Target, a bacterial iron-only hydrogenase system regulator: MSQDNHYILGIHVDDRIKRASDVQQLLTDYGCNIKTRIGLHEVTGNFCAGFGLILLEMIGDADKIGELAKKLDAIEGVSIQQMVFEHP

Starting nanobody, numbered sequentially like the target: QVQLVESGGGSVQAGGSLRLSCAASGSTVSRLVMGWYRQAPGKQRELVAAINIYGSISYADFVKGRFTISRDNAKNTVYLQMNSLKPEDTAVYYCKAKKVNDNLRVPSPRYWGQGTQVTVSS

Co-folded model of the target and the binder:
Amino acid sequence: MSQDNHYILGIHVDDRIKRASDVQQLLTDYGCNIKTRIGLHEVTGNFCAGFGLILLEMIGDADKIGELAKKLDAIEGVSIQQMVFEHP
Amino acid sequence: QVQLVESGGGSVQAGGSLRLSCAASGSTVSRLVMGWYRQAPGKQRELVAAINIYGSISYADFVKGRFTISRDNAKNTVYLQMNSLKPEDTAVYYCKAKKVNDNLRVPSPRYWGQGTQVTVSS
């Protein structure tokens, strides 16, 4: 019986739009729902840089997790995807 | 399925004003993250202003209080009031919409208008 799903949120932030402070505010507001936060930076090279990627391991109520994802997705320059891994 | 039509562009002398309109169809603007972008020849497209579904507004630093974004839900239209125009504001201005979905699956769809030219003479 599955009780505890593992939720991962992927947050892609276009740094050229300068919305990182709005993202940080939401992560602070939902800090109790975030077990692990990993910031990934752009790979250096000659391609257009300026994107950030944040991976969140979520904890707590699925409704709270969904609420955060919707608020993040509403920020211009931010893209959200979720992975859900079910427990056997 | 969201369609965006910009209007209100044109030529104006420095210091002048223009009001851009972006009429949306296929969804109500109250469910869209709306933004204005601009692109000058040989430059990357850059954000000018955005308004989200919660009414939160953001502006690029170069706007410096000269431009105002607004939304009229009754007309399903978003506006960009541009005052104190400078030659550096010369660009094609694009309206962008992002349709925010209620689920957590894939990235929300994005839509662009065709653009409207703004030319500011010195």

The site centred on a target helix bearing Lys70, Asp73 and Ala74, the loop through Glu76, and the strand that follows. The nanobody surrounded Glu76 with Val33, Tyr37, Leu47, Ala50 and Lys96, while CDR2 met the helix and CDR3 reached both helix and strand. All structures and effects here were computed, not measured, by modelling each complex and comparing the predicted interfaces. Each mutant was built on the reference, the best design so far, initially the starting nanobody.

K98V/R105H was predicted to weaken binding. In CDR3, Lys98 had formed a salt bridge with target Asp73 and hydrogen bonds to the backbone of Asp73, Ile75 and Val78, none of which a valine side chain can make. Arg105 had only grazed the strand. Losing the lysine was the likelier cause, though the mutant could not be placed reliably.

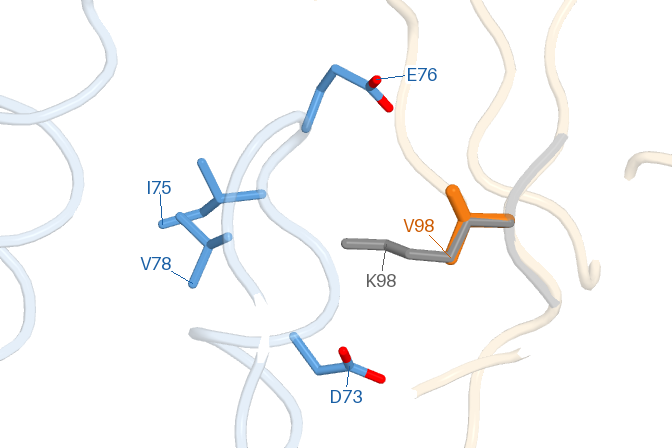
K98V, laid onto the reference pose, is shown with target Asp73, Ile75, Glu76 and Val78 (old side chain gray, new one orange, target residues blue). Only one of the repeated predictions is pictured each time, with dashes for its possible hydrogen bonds; the text follows the consensus of the predictions, so the two can differ.

With Y54K/S58R, predicted affinity fell. Tyr54 had rested against target Lys71 and Ala74, and Ser58 had brushed Arg19. Both CDR2 changes put positive charge near basic target residues, so repulsion was plausible, but the new pose was too uncertain to tell.

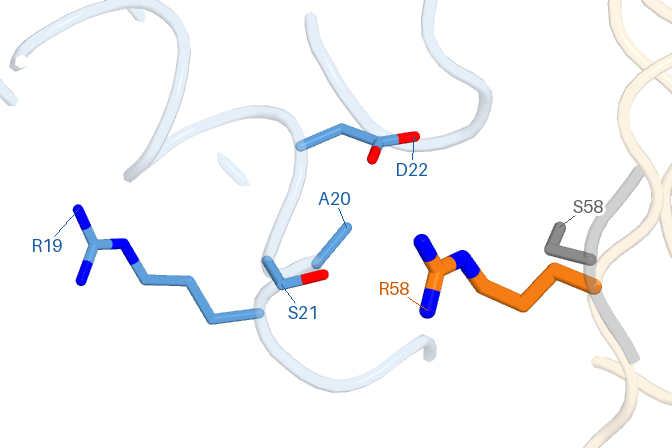
S58R is shown with target Arg19, Ala20, Ser21 and Asp22.

N52Q/Y54H/R105G/R110L ranked lower. The CDR2 changes altered the side chains lying against target Ala74, and the CDR3 changes removed arginines at the edge of the strand. No dependable pose emerged to separate their effects.

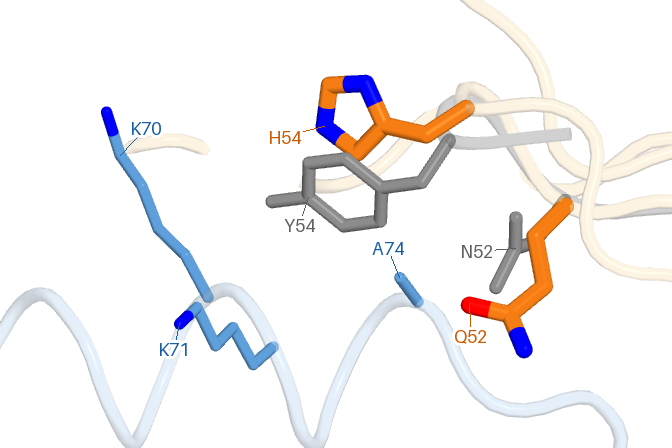
Y54H and N52Q, laid onto the reference pose, are shown with target Lys70, Lys71 and Ala74.

The predicted effect of Y54L/D102Y was negative. Tyrosine could not reproduce the salt bridge from Asp102 to target Lys70, and leucine replaced the ring beside Lys71. Either might have mattered, as the mutant's placement was unresolved.

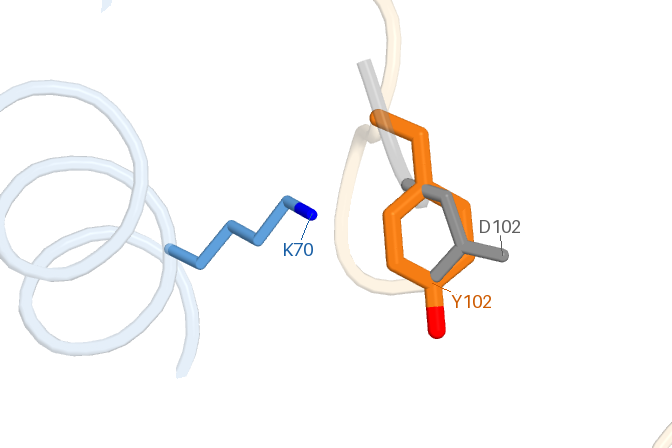
D102Y is shown with target Lys70.

Predicted binding was reduced for N52T/S58K/D102S. This mutant gave up the charge pairing with target Lys70, put a lysine near Arg19 and altered the contact with Ala74. A poorer charge match was a possible reason, without a trustworthy pose to support it.

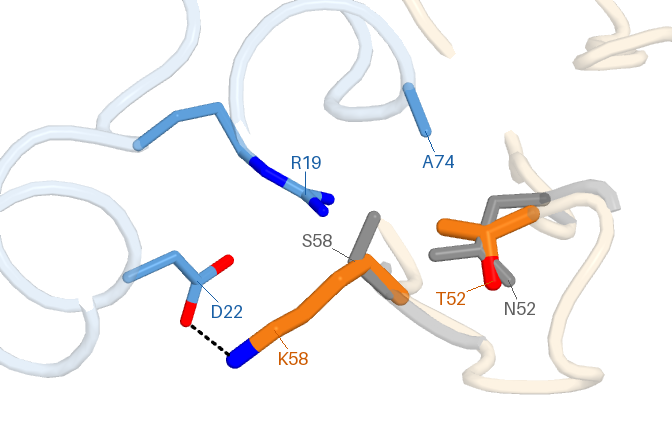
S58K and N52T are shown with target Arg19, Asp22 and Ala74.

V100Y/N101F/L104G/R110K lowered predicted affinity. Bulky rings replaced CDR3 residues that had skimmed target Asp73, glycine removed the Leu104 side chain from beside Gln82, and lysine kept the charge at 110. Where this remodelled loop would sit remained unclear.

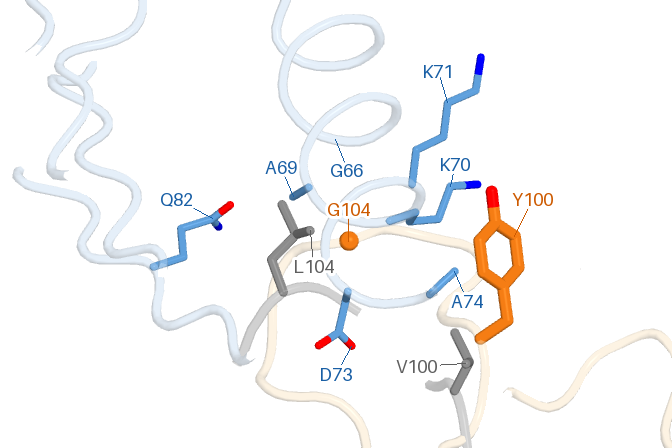
L104G and V100Y are shown with target residues including Lys70, Asp73, Ala74 and Gln82.

N52Y/Y54H/P107I/R110L also ranked lower. It put a large ring where Asn52 had met target Ala74 and removed Pro107, which had leaned on Gln81 and may have stiffened CDR3. The modelled complex was too doubtful to single out a cause.

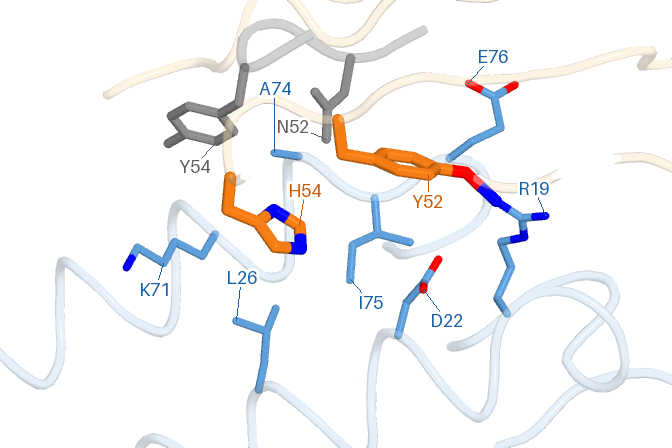
N52Y and Y54H are shown with target residues including Arg19, Lys71, Ala74 and Glu76.

For V100N/N101H/L104N/V106W, the predicted effect was negative. Polar asparagines replaced hydrophobic side chains near target Asp73 and Gln82, while histidine and tryptophan added bulk near Asp73 and Ile80. CDR3 may have fitted less well, although its new contacts could not be established.

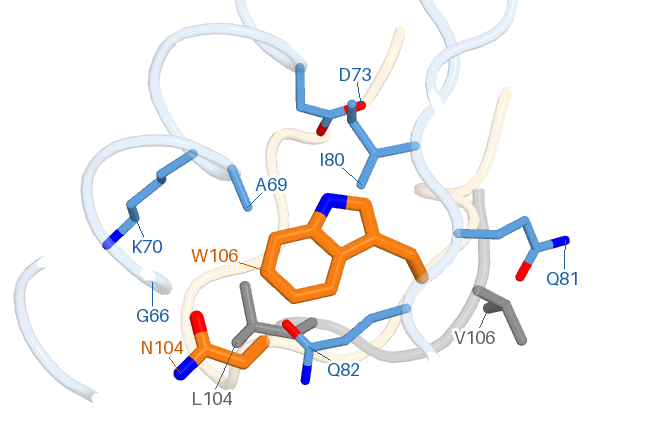
V106W and L104N are shown with target residues including Ala69, Asp73, Ile80 and Gln82.

T28P/Y54F/D102S/R110E left predicted binding about unchanged. Thr28 in CDR1 had made no lasting contact, and phenylalanine preserved the ring beside target Lys71. The acid facing Lys70 was gone and the charge at 110 reversed, yet no net cost appeared. With the pose again uncertain, the contacts did not explain this, and the starting nanobody remained the reference.

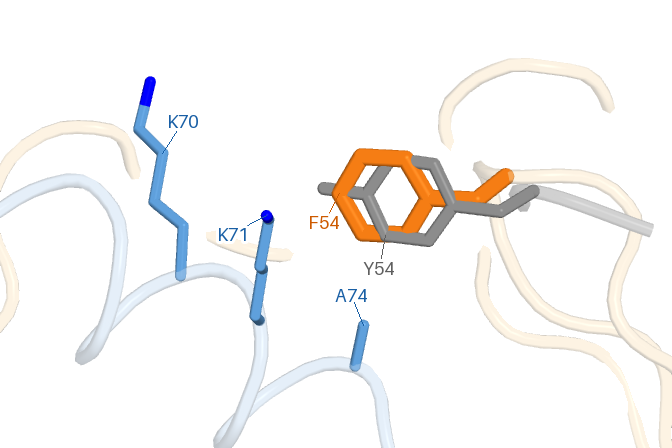
Y54F is shown with target Lys70, Lys71 and Ala74.

With A50Y/V100I, predicted affinity rose. Tyr50 lay against target Glu76, as alanine had. Val100 had hardly reached the helix, whereas the longer Ile100 nestled against Lys70 and Asp73. That closer fit was a plausible source of the gain, though neither change was tested alone. This mutant became the reference.

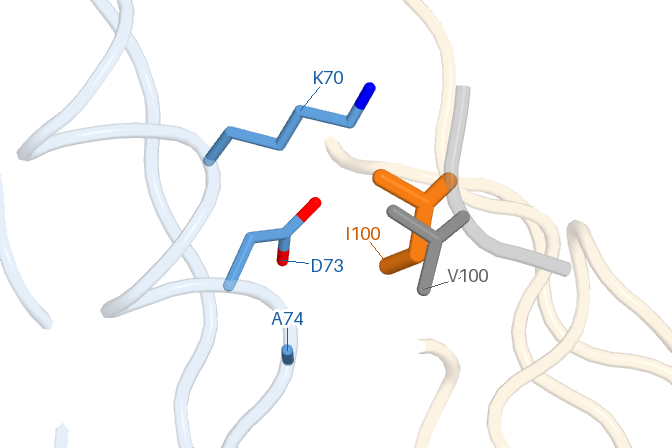
V100I is shown with target Lys70, Asp73 and Ala74.

S58D/R105T/P107R was predicted to strengthen binding. Arg107 kept proline's contact with target Gln81 and added a hydrogen bond to Ser79, while Thr105 stayed peripheral and Leu104 traded contact with Gln82 for Asp73. Asp58 lost the hydrogen bond that serine made to Arg19 in the reference, and sat near the like-charged Asp22. The gain along the strand may have outweighed that drawback, and all three changes were carried forward.

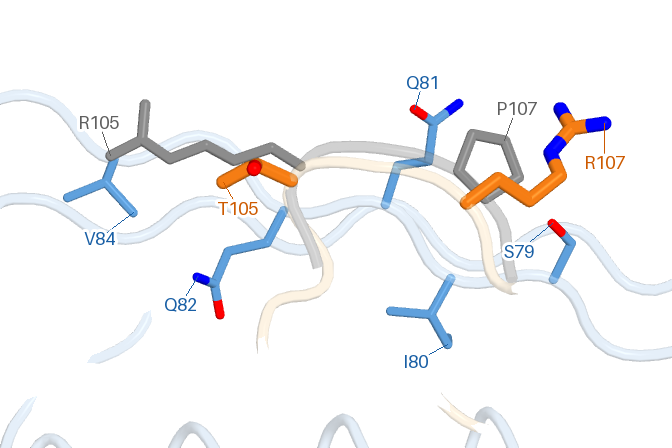
P107R and R105T are shown with target Ser79, Ile80, Gln81, Gln82 and Val84.

V33T/Y50D/I53V/I100V ranked lower despite new polar contacts. Thr33 hydrogen-bonded to the backbone of target Ala74, Asp50 formed a salt bridge with Arg19, and Val53 remained marginal. However, Val100 lost isoleucine's snug fit against Lys70 and Asp73, and Arg107 let go of Ser79 and Gln81. Those losses, or an acid placed against Glu76, could have explained the decline.

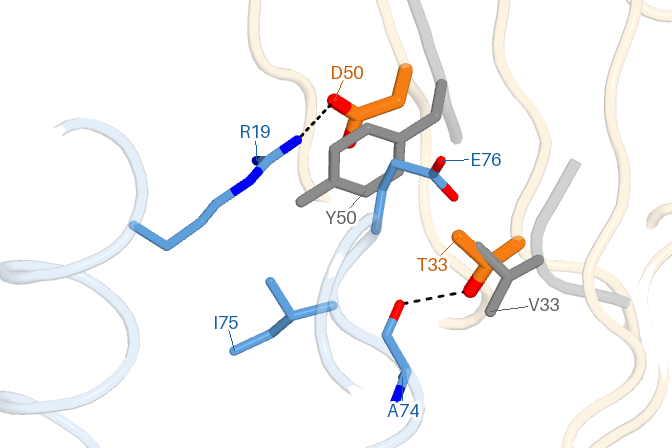
Y50D and V33T are shown with target Arg19, Ala74, Ile75 and Glu76.

Y50A/N52H/Y54E/D102E greatly improved predicted binding. His52 exchanged asparagine's contact with target Ala74 for hydrogen bonds to Arg19 and the Glu76 backbone, and lay against Arg19 and Ile75. Glu54 left the helix to form a salt bridge with Arg19, which Ser56 also engaged. Asp58 now lay against Lys18, clear of Asp22. Ala50 still touched Glu76, and Glu102 preserved the bridge to Lys70. Surrounding Arg19 with acidic and hydrogen-bonding partners probably drove the gain, but no change was isolated. This mutant became the reference.

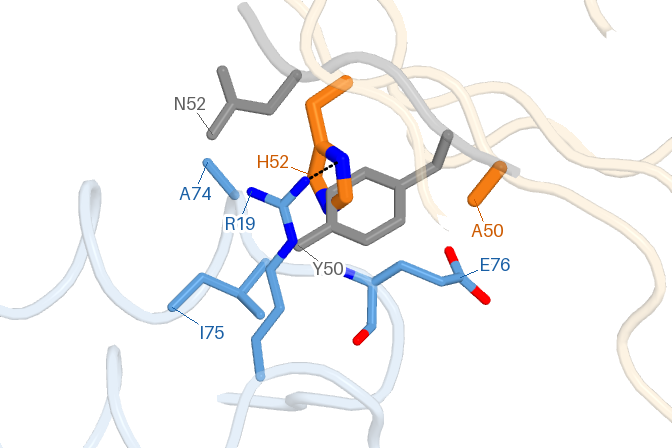
N52H and Y50A are shown with target Arg19, Ala74, Ile75 and Glu76.

Predicted affinity fell sharply with D58A/N101H/L104I. In the reference, Asp58 formed a salt bridge with target Arg19, and Leu104 sat among Ala69, Lys70, Asp73 and Ile80, while Asn101 made only glancing contact. Alanine removed the charge, and isoleucine, which branches nearer the backbone, may have suited the hollow poorly. No reliable pose was available to check either idea.

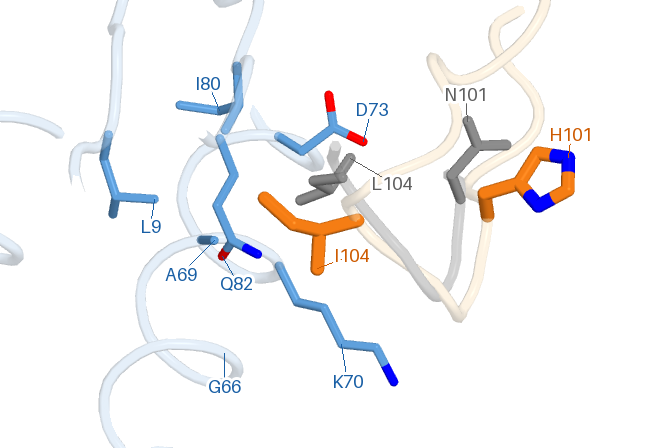
L104I and N101H are shown with target residues including Ala69, Lys70, Asp73 and Ile80.

Y59W/E102Y/L104P/R107P ranked far lower. Trp59 kept the backbone hydrogen bond to target Lys18, but Tyr102 touched Lys70 without a salt bridge. Pro104 retained Ala69 and the backbone bond to Gln82 while losing Lys70, Asp73 and Ile80, and Pro107 could not bond to Ser79. Ile100 and Thr105 lost contacts too, suggesting that CDR3 had loosened along both helix and strand.

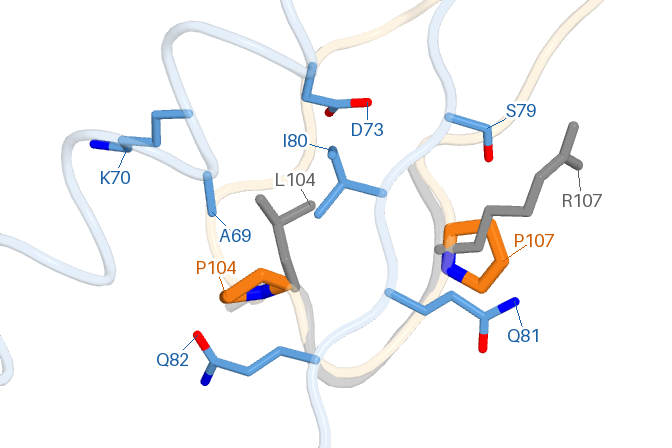
L104P and R107P are shown with target residues including Ala69, Asp73, Ser79, Ile80 and Gln82.

L104P/R110E was predicted to weaken binding. Proline again reached less of the space between helix and strand, and Glu110 lost arginine's hydrogen bond to the backbone of target Val78. Lys98 gained a salt bridge with Asp73 but released the Ile75 backbone, and Arg107 lost Ser79. Since R110E had earlier appeared in a neutral mutant, proline was the stronger suspect, though that comparison involved a different reference.

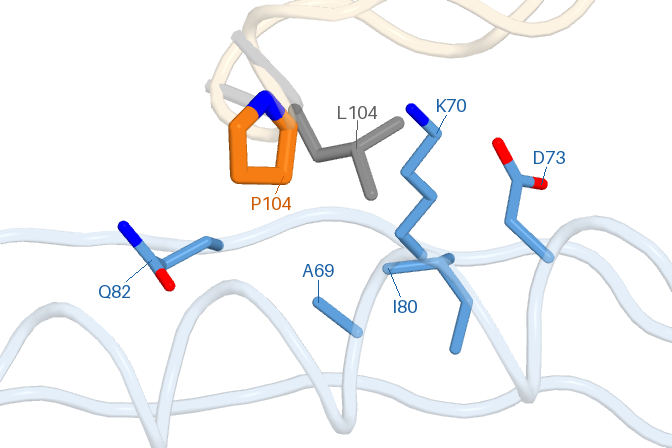
L104P is shown with target Ala69, Lys70, Asp73, Ile80 and Gln82.

The best design overall carried N52H/Y54E/S58D/V100I/D102E/R105T/P107R, with position 50 back to alanine. It ranked far higher than the start, and its predicted interface was moderately confident.

Final nanobody: QVQLVESGGGSVQAGGSLRLSCAASGSTVSRLVMGWYRQAPGKQRELVAAIHIEGSIDYADFVKGRFTISRDNAKNTVYLQMNSLKPEDTAVYYCKAKKINENLTVRSPRYWGQGTQVTVSS

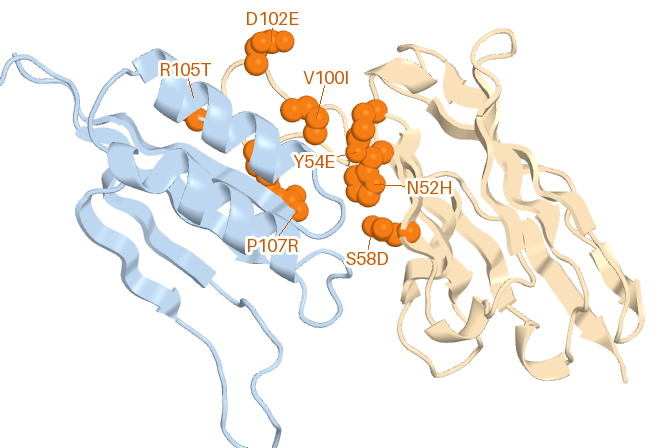
The whole final complex is shown with the target pale blue, the binder pale orange and the side chains that differ from the start as orange spheres.

For this target, the predictions favored an acidic, hydrogen-bonding face opposite Lys18 and Arg19, supplied by binder His52, Glu54, Ser56, Asp58 and Asp61. Target Glu76 was held by binder Tyr37 and Lys96, with a small Ala50 sufficient beside it. Along the target helix, the favored binder residues were Lys98 for the exposed backbone at its end, Ile100 against its surface, an acid at 102 for Lys70, and Leu104 between helix and strand. The strand suited backbone pairing from binder positions 104 and 105, and long hydrogen-bond donors such as Arg107 and Arg110.

The predictions argued against positive charge at binder positions 54 and 58, removing Lys98, and replacing Leu104 with glycine, asparagine, isoleucine or proline. Because every mutant combined several changes, these preferences remained inferences about individual residues.